# Mutations at a nanobody's interface with a CHRD domain-containing protein

The target is a CHRD domain-containing protein from Pontibacter.

Target sequence: MNVKKSLRTHNLLLAVLMLLGTVFMTSCEKDDIDLGDLLKDDNSWKGVQLKGANEVPAVDSDGYGLLNAHYNSKTKMLKYDFVWTLGNPSDTTVAMHFHGPATPTMSAGVKRPVTGFAANSSGGSHSGAVGPLSDDEEKQLLNGLWYFNIHSKTHPSGELRGNLLKK

Starting nanobody sequence: EVQLVESGGGLVQAGGSLRLSCAASGSISNFLSIGWYRQAPGKQRVVVASITSGGLPNYSNSVKGRFTISRDNAKNTVYLQMNSLKPEDTAVYYCWLKDTGFKLYWGQGTQVTVSS

Predicted starting complex, target first:
């Protein structure tokens, strides 16, 4: 009588532990992220949409991108990864930058160029880091005054923009 | 400092044409793009047309085939030829310029009203 109940309870417990273990193992292998910074949601930007509608002035583009970023307050480095596609597949990507200080309705100069992306492409994926940031740059970034954008040959002033807003 | 002055707006019947002008004061040899945006009452500003310093034009889908942007470099002037005008083209039209430092300039705008 007791053996049937014990075996069912152990099997359910083992299955739950294995599911929790695999989730935790996959989640725990980010080696450049300070745990304190991860718990402070202000230092991360996830799923930032890169769109022509976010440009200033707004751009009518069928292009799109998606940016993730994380700022490490110990190293003062801003890490990023993104995907993008320009609105016209015959166009080429000519530059990518972080800009600031600017609200979503403003345009500002370059704070950091982003390099190493596939030149002369109309889309792709890219990751990297910029920095270290100065104290003033850190204040701007964490107060939501930085944006990232992608420039094309036909839109050298910017085609796809995402704002790193304060949460 | 760059100043932009628009002219050529007015009242026109649907199907008609207007030509807008944007005169830039100062040197515009150091710019990335110059163009036009419009704002209808209660609507967001939307770019209508732009042209790069190298002469490459771009148009929004709503005006493609009806509007033509062009430049006269000798006069520091950008034109927007608007043909086959529709009531939904009614807006204030603003000239804009973004320089190589990504500084944005715009004018005070010119009203375009298209009656049915």
């Amino acid at each position: 009588m007791n053996v049937k109940k014990s075996l069912r309870t152990h099997n359910l417990l083992l299955a739950v532990l294995m599911l929790l273990g695999t989730v935790f193992m996959t989640s725990c292998e980010k080696d450049d992220i300070d745990l304190g910074d991860l718990l402070k949601d202000d230092n991360s930007w996830k799923g930032v949409q890169l769109k022509g509608a976010n440009e200033v002035p707004a751009v009518d583009s069928d292009g799109y991108g998606l940016l993730n970023a994380h700022y490490n307050s110990k190293t003062k480095m801003l890490k990023y990864d993104f995907v993008w596609t320009l609105g016209n597949p015959s166009d080429t990507t000519v530059a990518m930058h972080f800009h600031g200080p600017a609200t979503p309705t403003m345009s500002a100069g370059v704070k950091r160029p982003v390099t190493g992306f596939a030149a002369n492409s109309s889309g792709g994926s890219h990751s990297g880091a910029v920095g270290p940031l100065s104290d003033d740059e850190e204040k701007q970034l964490l107060n939501g005054l930085w944006y990232f954008n992608i420039h094309s040959k036909t839109h050298p002033s910017g085609e796809l923009r995402g704002n790193l807003l304060k949460k | 400092e760059v100043q932009l002055v628009e002219s050529g707006g007015g009242l026109v019947q649907a199907g008609g044409s207007l030509r807008l002008s944007c005169a830039a004061s100062g040197s515009i040899s150091n710019f990335l793009s110059i163009g036009w945006y419009r704002q209808a009452p209660g609507k967001q500003r939307v770019v209508v047309a732009s042209i790069t310093s190298g002469g490459l034009p771009n148009y929004s889908n709503s005006v493609k085939g009806r509007f033509t942007i062009s430049r006269d470099n000798a006069k520091n002037t950008v034109y927007l030829q608007m043909n086959s005008l529709k009531p939904e083209d009614t807006a204030v039209y603003y000239c804009w310029l973004k320089d190589t430092g990504f500084k944005l300039y715009w004018g005070q705008g010119t009203q375009v009203t298209v009656s049915s």

Every structure and outcome described here is a computational prediction, and none has been tested in the laboratory.

## The CDR1 edge and the CDR3 contacts

The first design carries S33→T in CDR1 (numbering is sequential along each chain), and its predicted affinity is about the same. Serine only grazes target P156 and S157, whereas threonine, which keeps the hydroxyl and adds a methyl group, forms a hydrogen bond with S157. That bond brings no clear benefit, so the starting nanobody remains the working design.

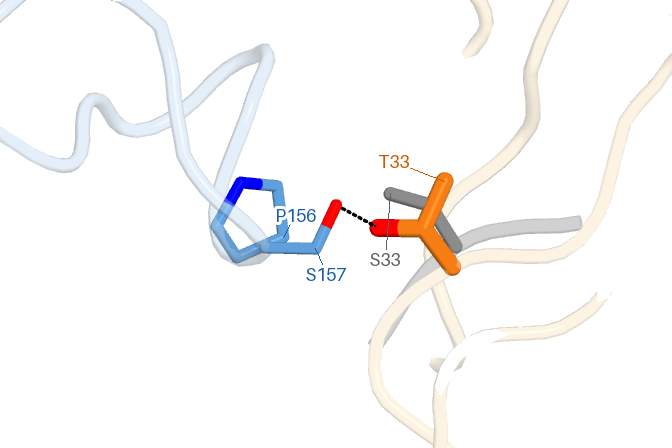
S33→T beside target P156 and S157, with the old side chain in gray, the new one in orange and target residues in blue. These views use one predicted model apiece and draw its polar contacts as dashes; the text counts only contacts that most of the models share.

Combining L56→A in CDR2 with F102→L and L104→V in CDR3 gives a design that is predicted to bind far worse. In the working design, binder L56 rests against target K153, and binder L104 against target V56 and P57. The binder's F102 ring lies across target H97, H99, G109, V110, H151 and S157. With all three side chains made smaller, the nanobody cannot be placed reliably. Lost packing is a plausible cause, though no single mutation can be blamed.

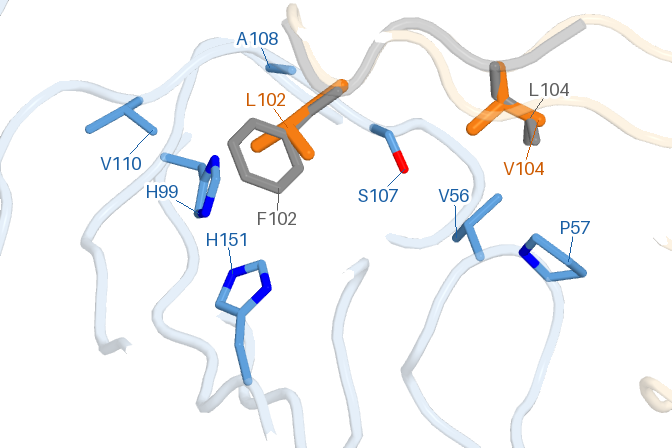
F102→L and L104→V among target V56, P57, H99, V110 and H151.

With S33→T, F102→Y and L104→N together, predicted affinity rises. Binder T33 only brushes target P156 and S157. Y102 keeps an aromatic ring against target H99, V110 and H151, but gives up the other contacts of phenylalanine, including a backbone hydrogen bond to target S107. Binder N104 exchanges nonpolar packing for hydrogen bonds to that serine and to the backbone of target V56, polar groups that a leucine side chain cannot satisfy.

The framework contacts also shift. Binder Y37 takes over from V47 in bonding to the backbone of target A58, and V47 moves from target P57 to target D60, which binder S60 no longer touches. Since S33→T alone changes little, the CDR3 pair is the likelier source of the gain, although the contributions are not separated. All three mutations enter the working design.

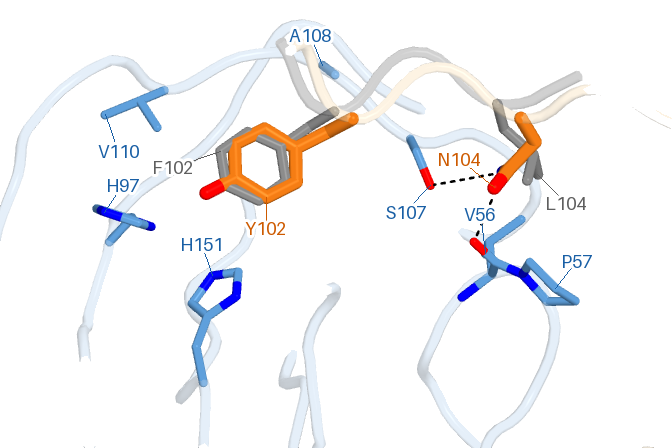
F102→Y and L104→N with target V56, P57, S107, V110 and H151.

The single CDR3 mutation K98→R makes the nanobody far less likely to bind, by the model. Lysine forms hydrogen bonds with target S107 and the backbone of target V56, and lies against target S157. The arginine design has no dependable binding geometry. Because the positive charge is retained, the result suggests that this site depends on shape, accepting a compact ammonium group more readily than a broad guanidinium group. K98 is kept.

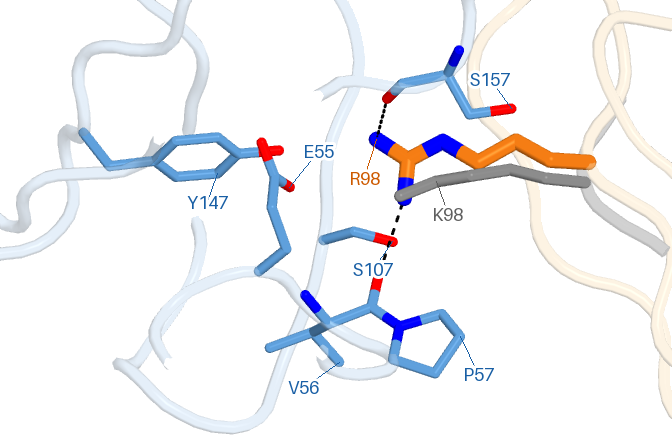
K98→R near target E55, V56, S107 and S157.

## CDR1 and CDR2 along the target's K153–S157 loop

A design with L32→F in CDR1 and L56→A and N58→T in CDR2 is strongly disfavored by the calculation. Beforehand, binder L32 contacts target P156 and S157, binder L56 contacts target K153, and binder N58 bonds to the backbone of target T154. Afterwards the placement is too uncertain for contacts to be assigned. Adding bulk at one end of this loop while shortening side chains at the other may spoil the fit, and the mutations are dropped.

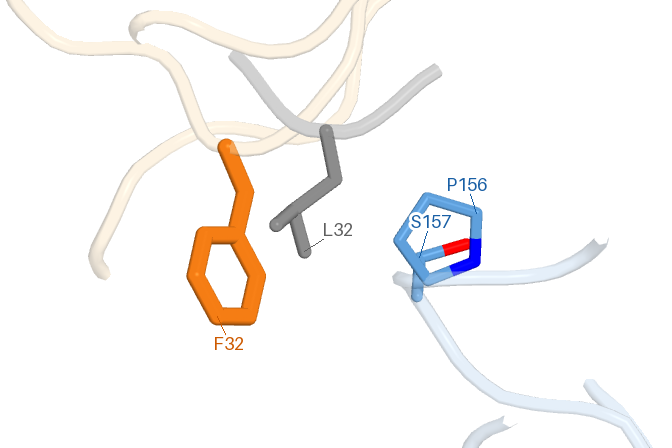
L32→F next to target P156 and S157.

Predicted affinity falls sharply with L32→F, T33→Y and L56→I. Binder L32 and T33 both face target P156 and S157, the threonine only lightly, while binder L56 meets target K153. No trustworthy complex emerges after the change. Two adjacent aromatic rings may crowd the target loop, although an effect of the branched isoleucine cannot be excluded. The working design is unchanged.

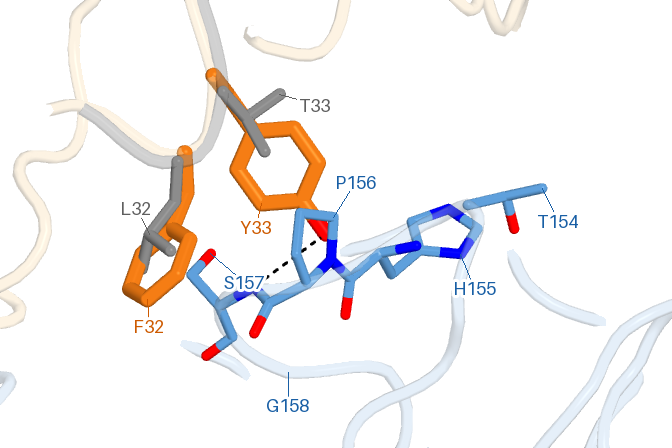
T33→Y and L32→F along the target stretch from T154 to G158.

The design carrying only T52→A in CDR2 is expected to be a stronger binder. Alanine sits against target T154 and P156 just as threonine does, and nearby binder L56 now reaches target T154 as well. The threonine hydroxyl therefore appears dispensable, and trimming the branched side chain may let CDR2 settle more closely against the loop. A52 joins the working design.

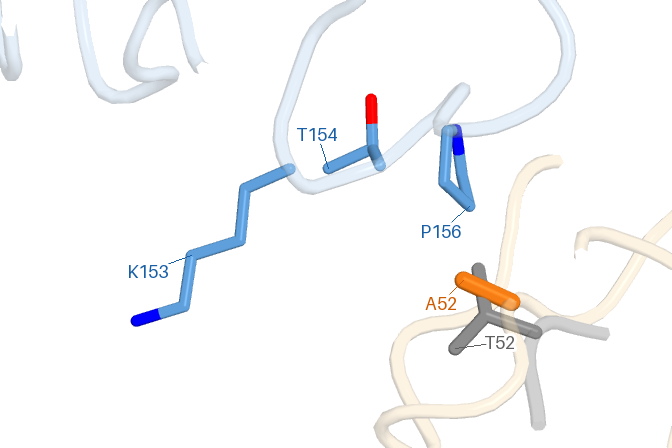
T52→A facing target K153, T154 and P156.

## Contacts on both sides of the interface

Together, A52→F, L56→R and N104→M yield a design that is predicted to bind much worse. They replace the small binder residue against target T154 and P156, put a positive charge beside target K153, and remove the amide that bonds to target V56 and S107. The model finds no convincing arrangement for the result. Crowding, charge repulsion and lost polar contacts are all possible causes, and none of the mutations is retained.

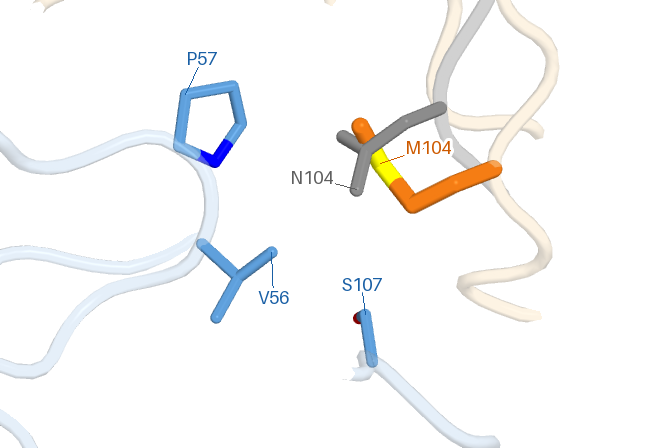
N104→M beside target V56, P57 and S107.

The calculation heavily disfavors the combination of N58→H, K98→V and Y102→N. In the working design, binder N58 engages target T154 and H155, binder K98 bonds to target V56 and S107, and binder Y102 covers target H99, V110 and H151. The new contacts cannot be read with confidence. Valine lacks both the reach and the amino group of lysine, and asparagine offers little of a ring's surface, so either could account for the loss. The design is set aside.

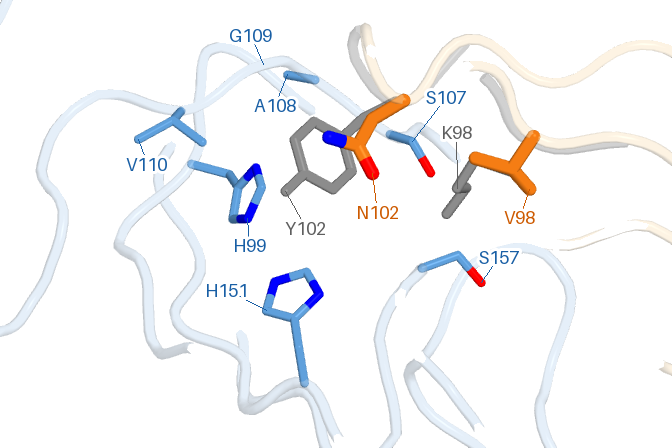
Y102→N and K98→V, laid onto the earlier design's pose, with target H99, S107, V110, H151 and S157.

When N58→L accompanies K98→R, predicted affinity drops steeply. The leucine side chain cannot hydrogen-bond to the backbone of target T154, and arginine again replaces the lysine that bonds to target V56 and S107. The nanobody's position becomes uncertain, and neither mutation is adopted. Since K98→R alone causes a large predicted loss, this design says little about leucine at binder position 58.

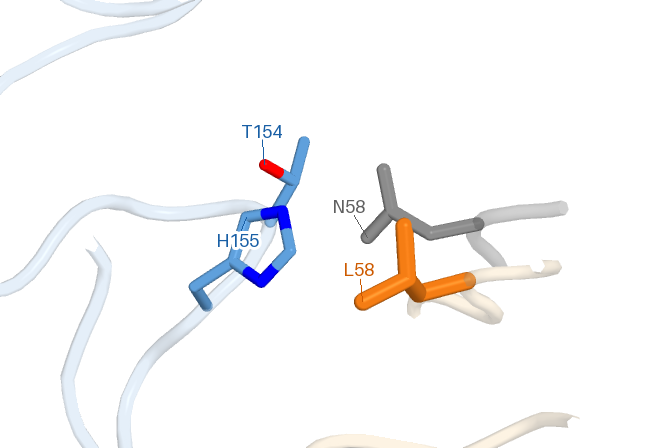
N58→L alongside target T154 and H155.

A nanobody bearing L32→H, S53→V and N104→Y is expected to be a far weaker binder. It is modelled in a different orientation. Binder L32 originally lies on target P156 and S157, with S53 of CDR2 just reaching that proline, but neither replacement holds a steady contact. Binder Y104 leaves target V56 and S107 to rest on target L39 and bond to target D42. These contacts belong to another binding mode and apparently do not compensate for leaving the original one, so the working design stands.

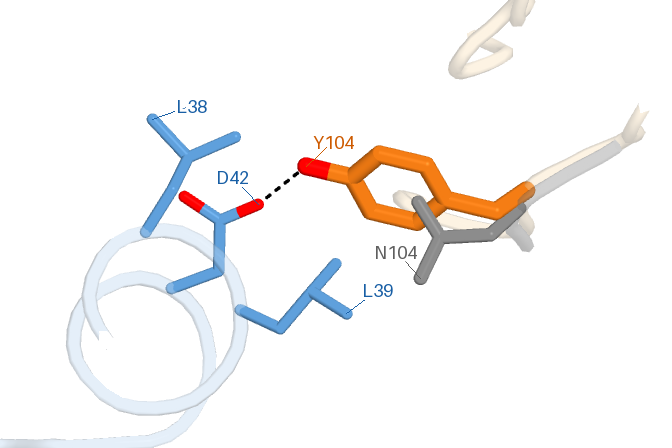
N104→Y with target L38, L39 and D42, the old binder laid onto the new pose.

By the model, L32→P, N58→D and Y102→D make binding much less likely. The original residues contact target P156 and S157, target T154 and H155, and the target patch of H99, V110 and H151, respectively. No reliable interface takes their place. Proline may distort CDR1, and aspartate at binder position 102 substitutes a small charged group for an aromatic surface, but the effects cannot be separated. All three mutations are discarded.

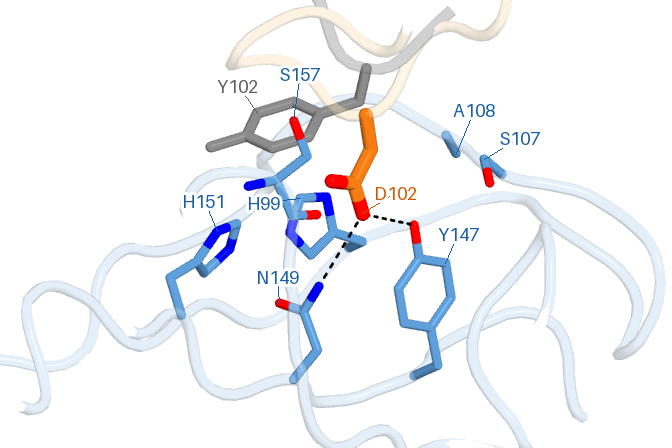
Y102→D among target H99, S107, Y147, N149 and H151.

## Side-chain size and polarity in CDR2 and CDR3

On its own, A52→F is predicted to bind far worse. Alanine fits against target T154 and P156, whereas the phenylalanine design has no well-defined placement. The calculation thus prefers alanine to threonine and strongly prefers it to phenylalanine, as would be expected if space here is tight. This mutation could also suffice to explain the earlier loss with L56→R and N104→M. A52 stays.

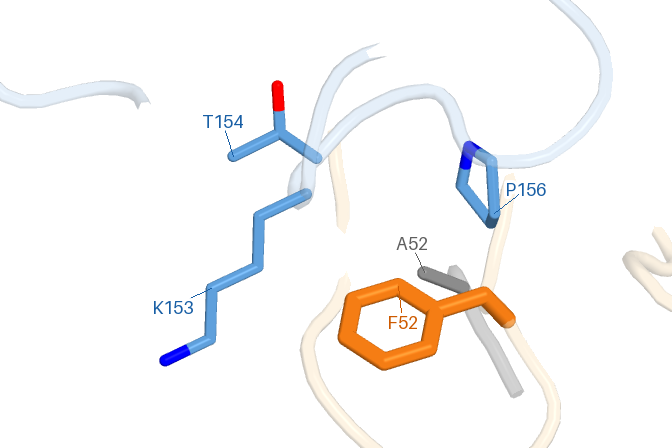
A52→F opposite target K153, T154 and P156.

N104→D leaves predicted affinity essentially unchanged. Asparagine bonds to target S107 and the backbone of target V56, while aspartate, similar in size but lacking a side-chain hydrogen-bond donor, only skims target V56, P57 and S107. The contacts do not explain the even outcome, which suggests that these bonds are not essential. The working design keeps N104.

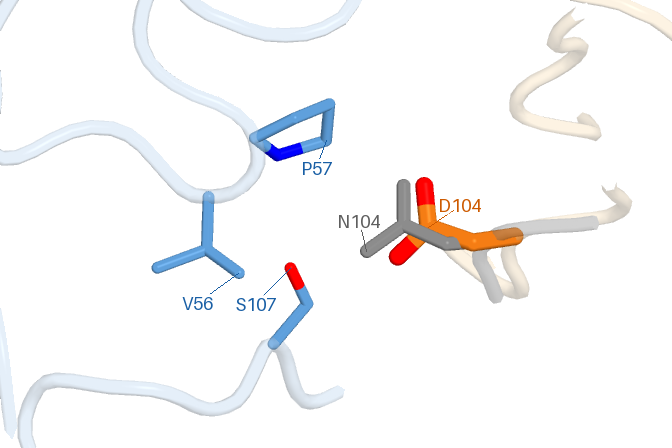
N104→D near target V56, P57 and S107.

The CDR2 pair L56→N and N58→S is favored by the calculation. Binder N56 lies against target K153 and T154, as leucine does, and its amide may better suit these polar neighbors. At binder position 58, asparagine bonds to the backbone of target T154 and leans on target H155, whereas the shorter serine forms a hydrogen bond with the histidine itself. Either mutation or both may supply the gain, and both pass into the working design.

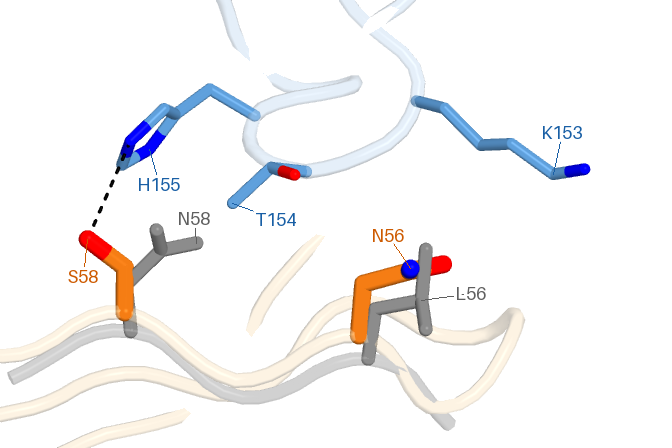
L56→N and N58→S with target K153, T154 and H155.

With Y102→H, predicted affinity falls a long way. Tyrosine lies against target H99, V110 and H151, but the histidine design cannot be positioned with any certainty. Aromatic character alone therefore seems insufficient, and the patch may need the larger, less polar ring of tyrosine or phenylalanine. This reading also fits the designs containing leucine, asparagine or aspartate here, though each carries other mutations. Y102 is retained.

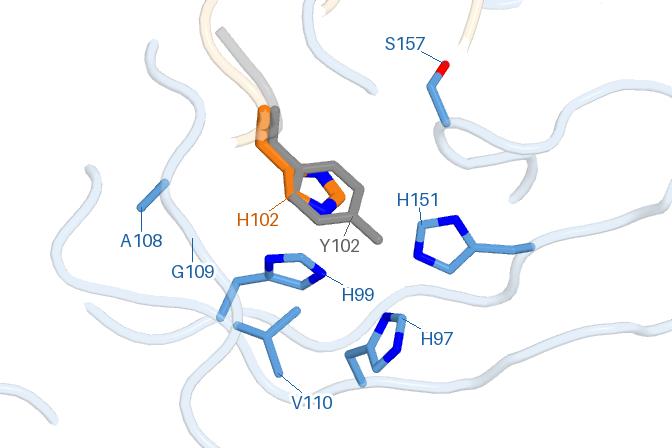
Y102→H among target H97, H99, V110 and H151.

## The interface as a whole

The best design overall carries S33→T, T52→A, L56→N, N58→S, F102→Y and L104→N. It is predicted to bind far better than the starting nanobody, and its interface is modelled with confidence.

Final sequence: EVQLVESGGGLVQAGGSLRLSCAASGSISNFLTIGWYRQAPGKQRVVVASIASGGNPSYSNSVKGRFTISRDNAKNTVYLQMNSLKPEDTAVYYCWLKDTGYKNYWGQGTQVTVSS

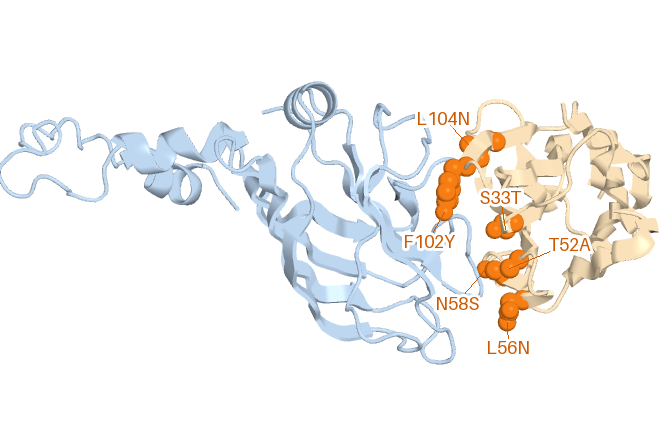
The final complex, with the target in pale blue, the binder in pale orange and side chains that differ from the start as orange spheres.

In CDR3, the predictions favor lysine at position 98, bonding to target V56 and S107, and a large aromatic residue at 102, covering target H99, V110 and H151. Binder position 104 accepts a small polar side chain, with asparagine and aspartate faring alike.

Along the target's K153–S157 loop, they favor modest side chains: alanine at binder position 52, and asparagine and serine as a pair at 56 and 58. Binder L32 and T33 complete this edge, with T33 hydrogen-bonded to target S157. Elsewhere, the aromatic binder residues Y37, W96 and W106 gather around target P57, while binder V47 and N61 meet target D60, although no mutation tests these positions.

The clearest changes to avoid, each strongly disfavored by the model on its own, are arginine at binder position 98, histidine at 102 and phenylalanine at 52. Bulky rings in CDR1 and non-aromatic residues at 102 are also suspect, but appear only in combination with other mutations.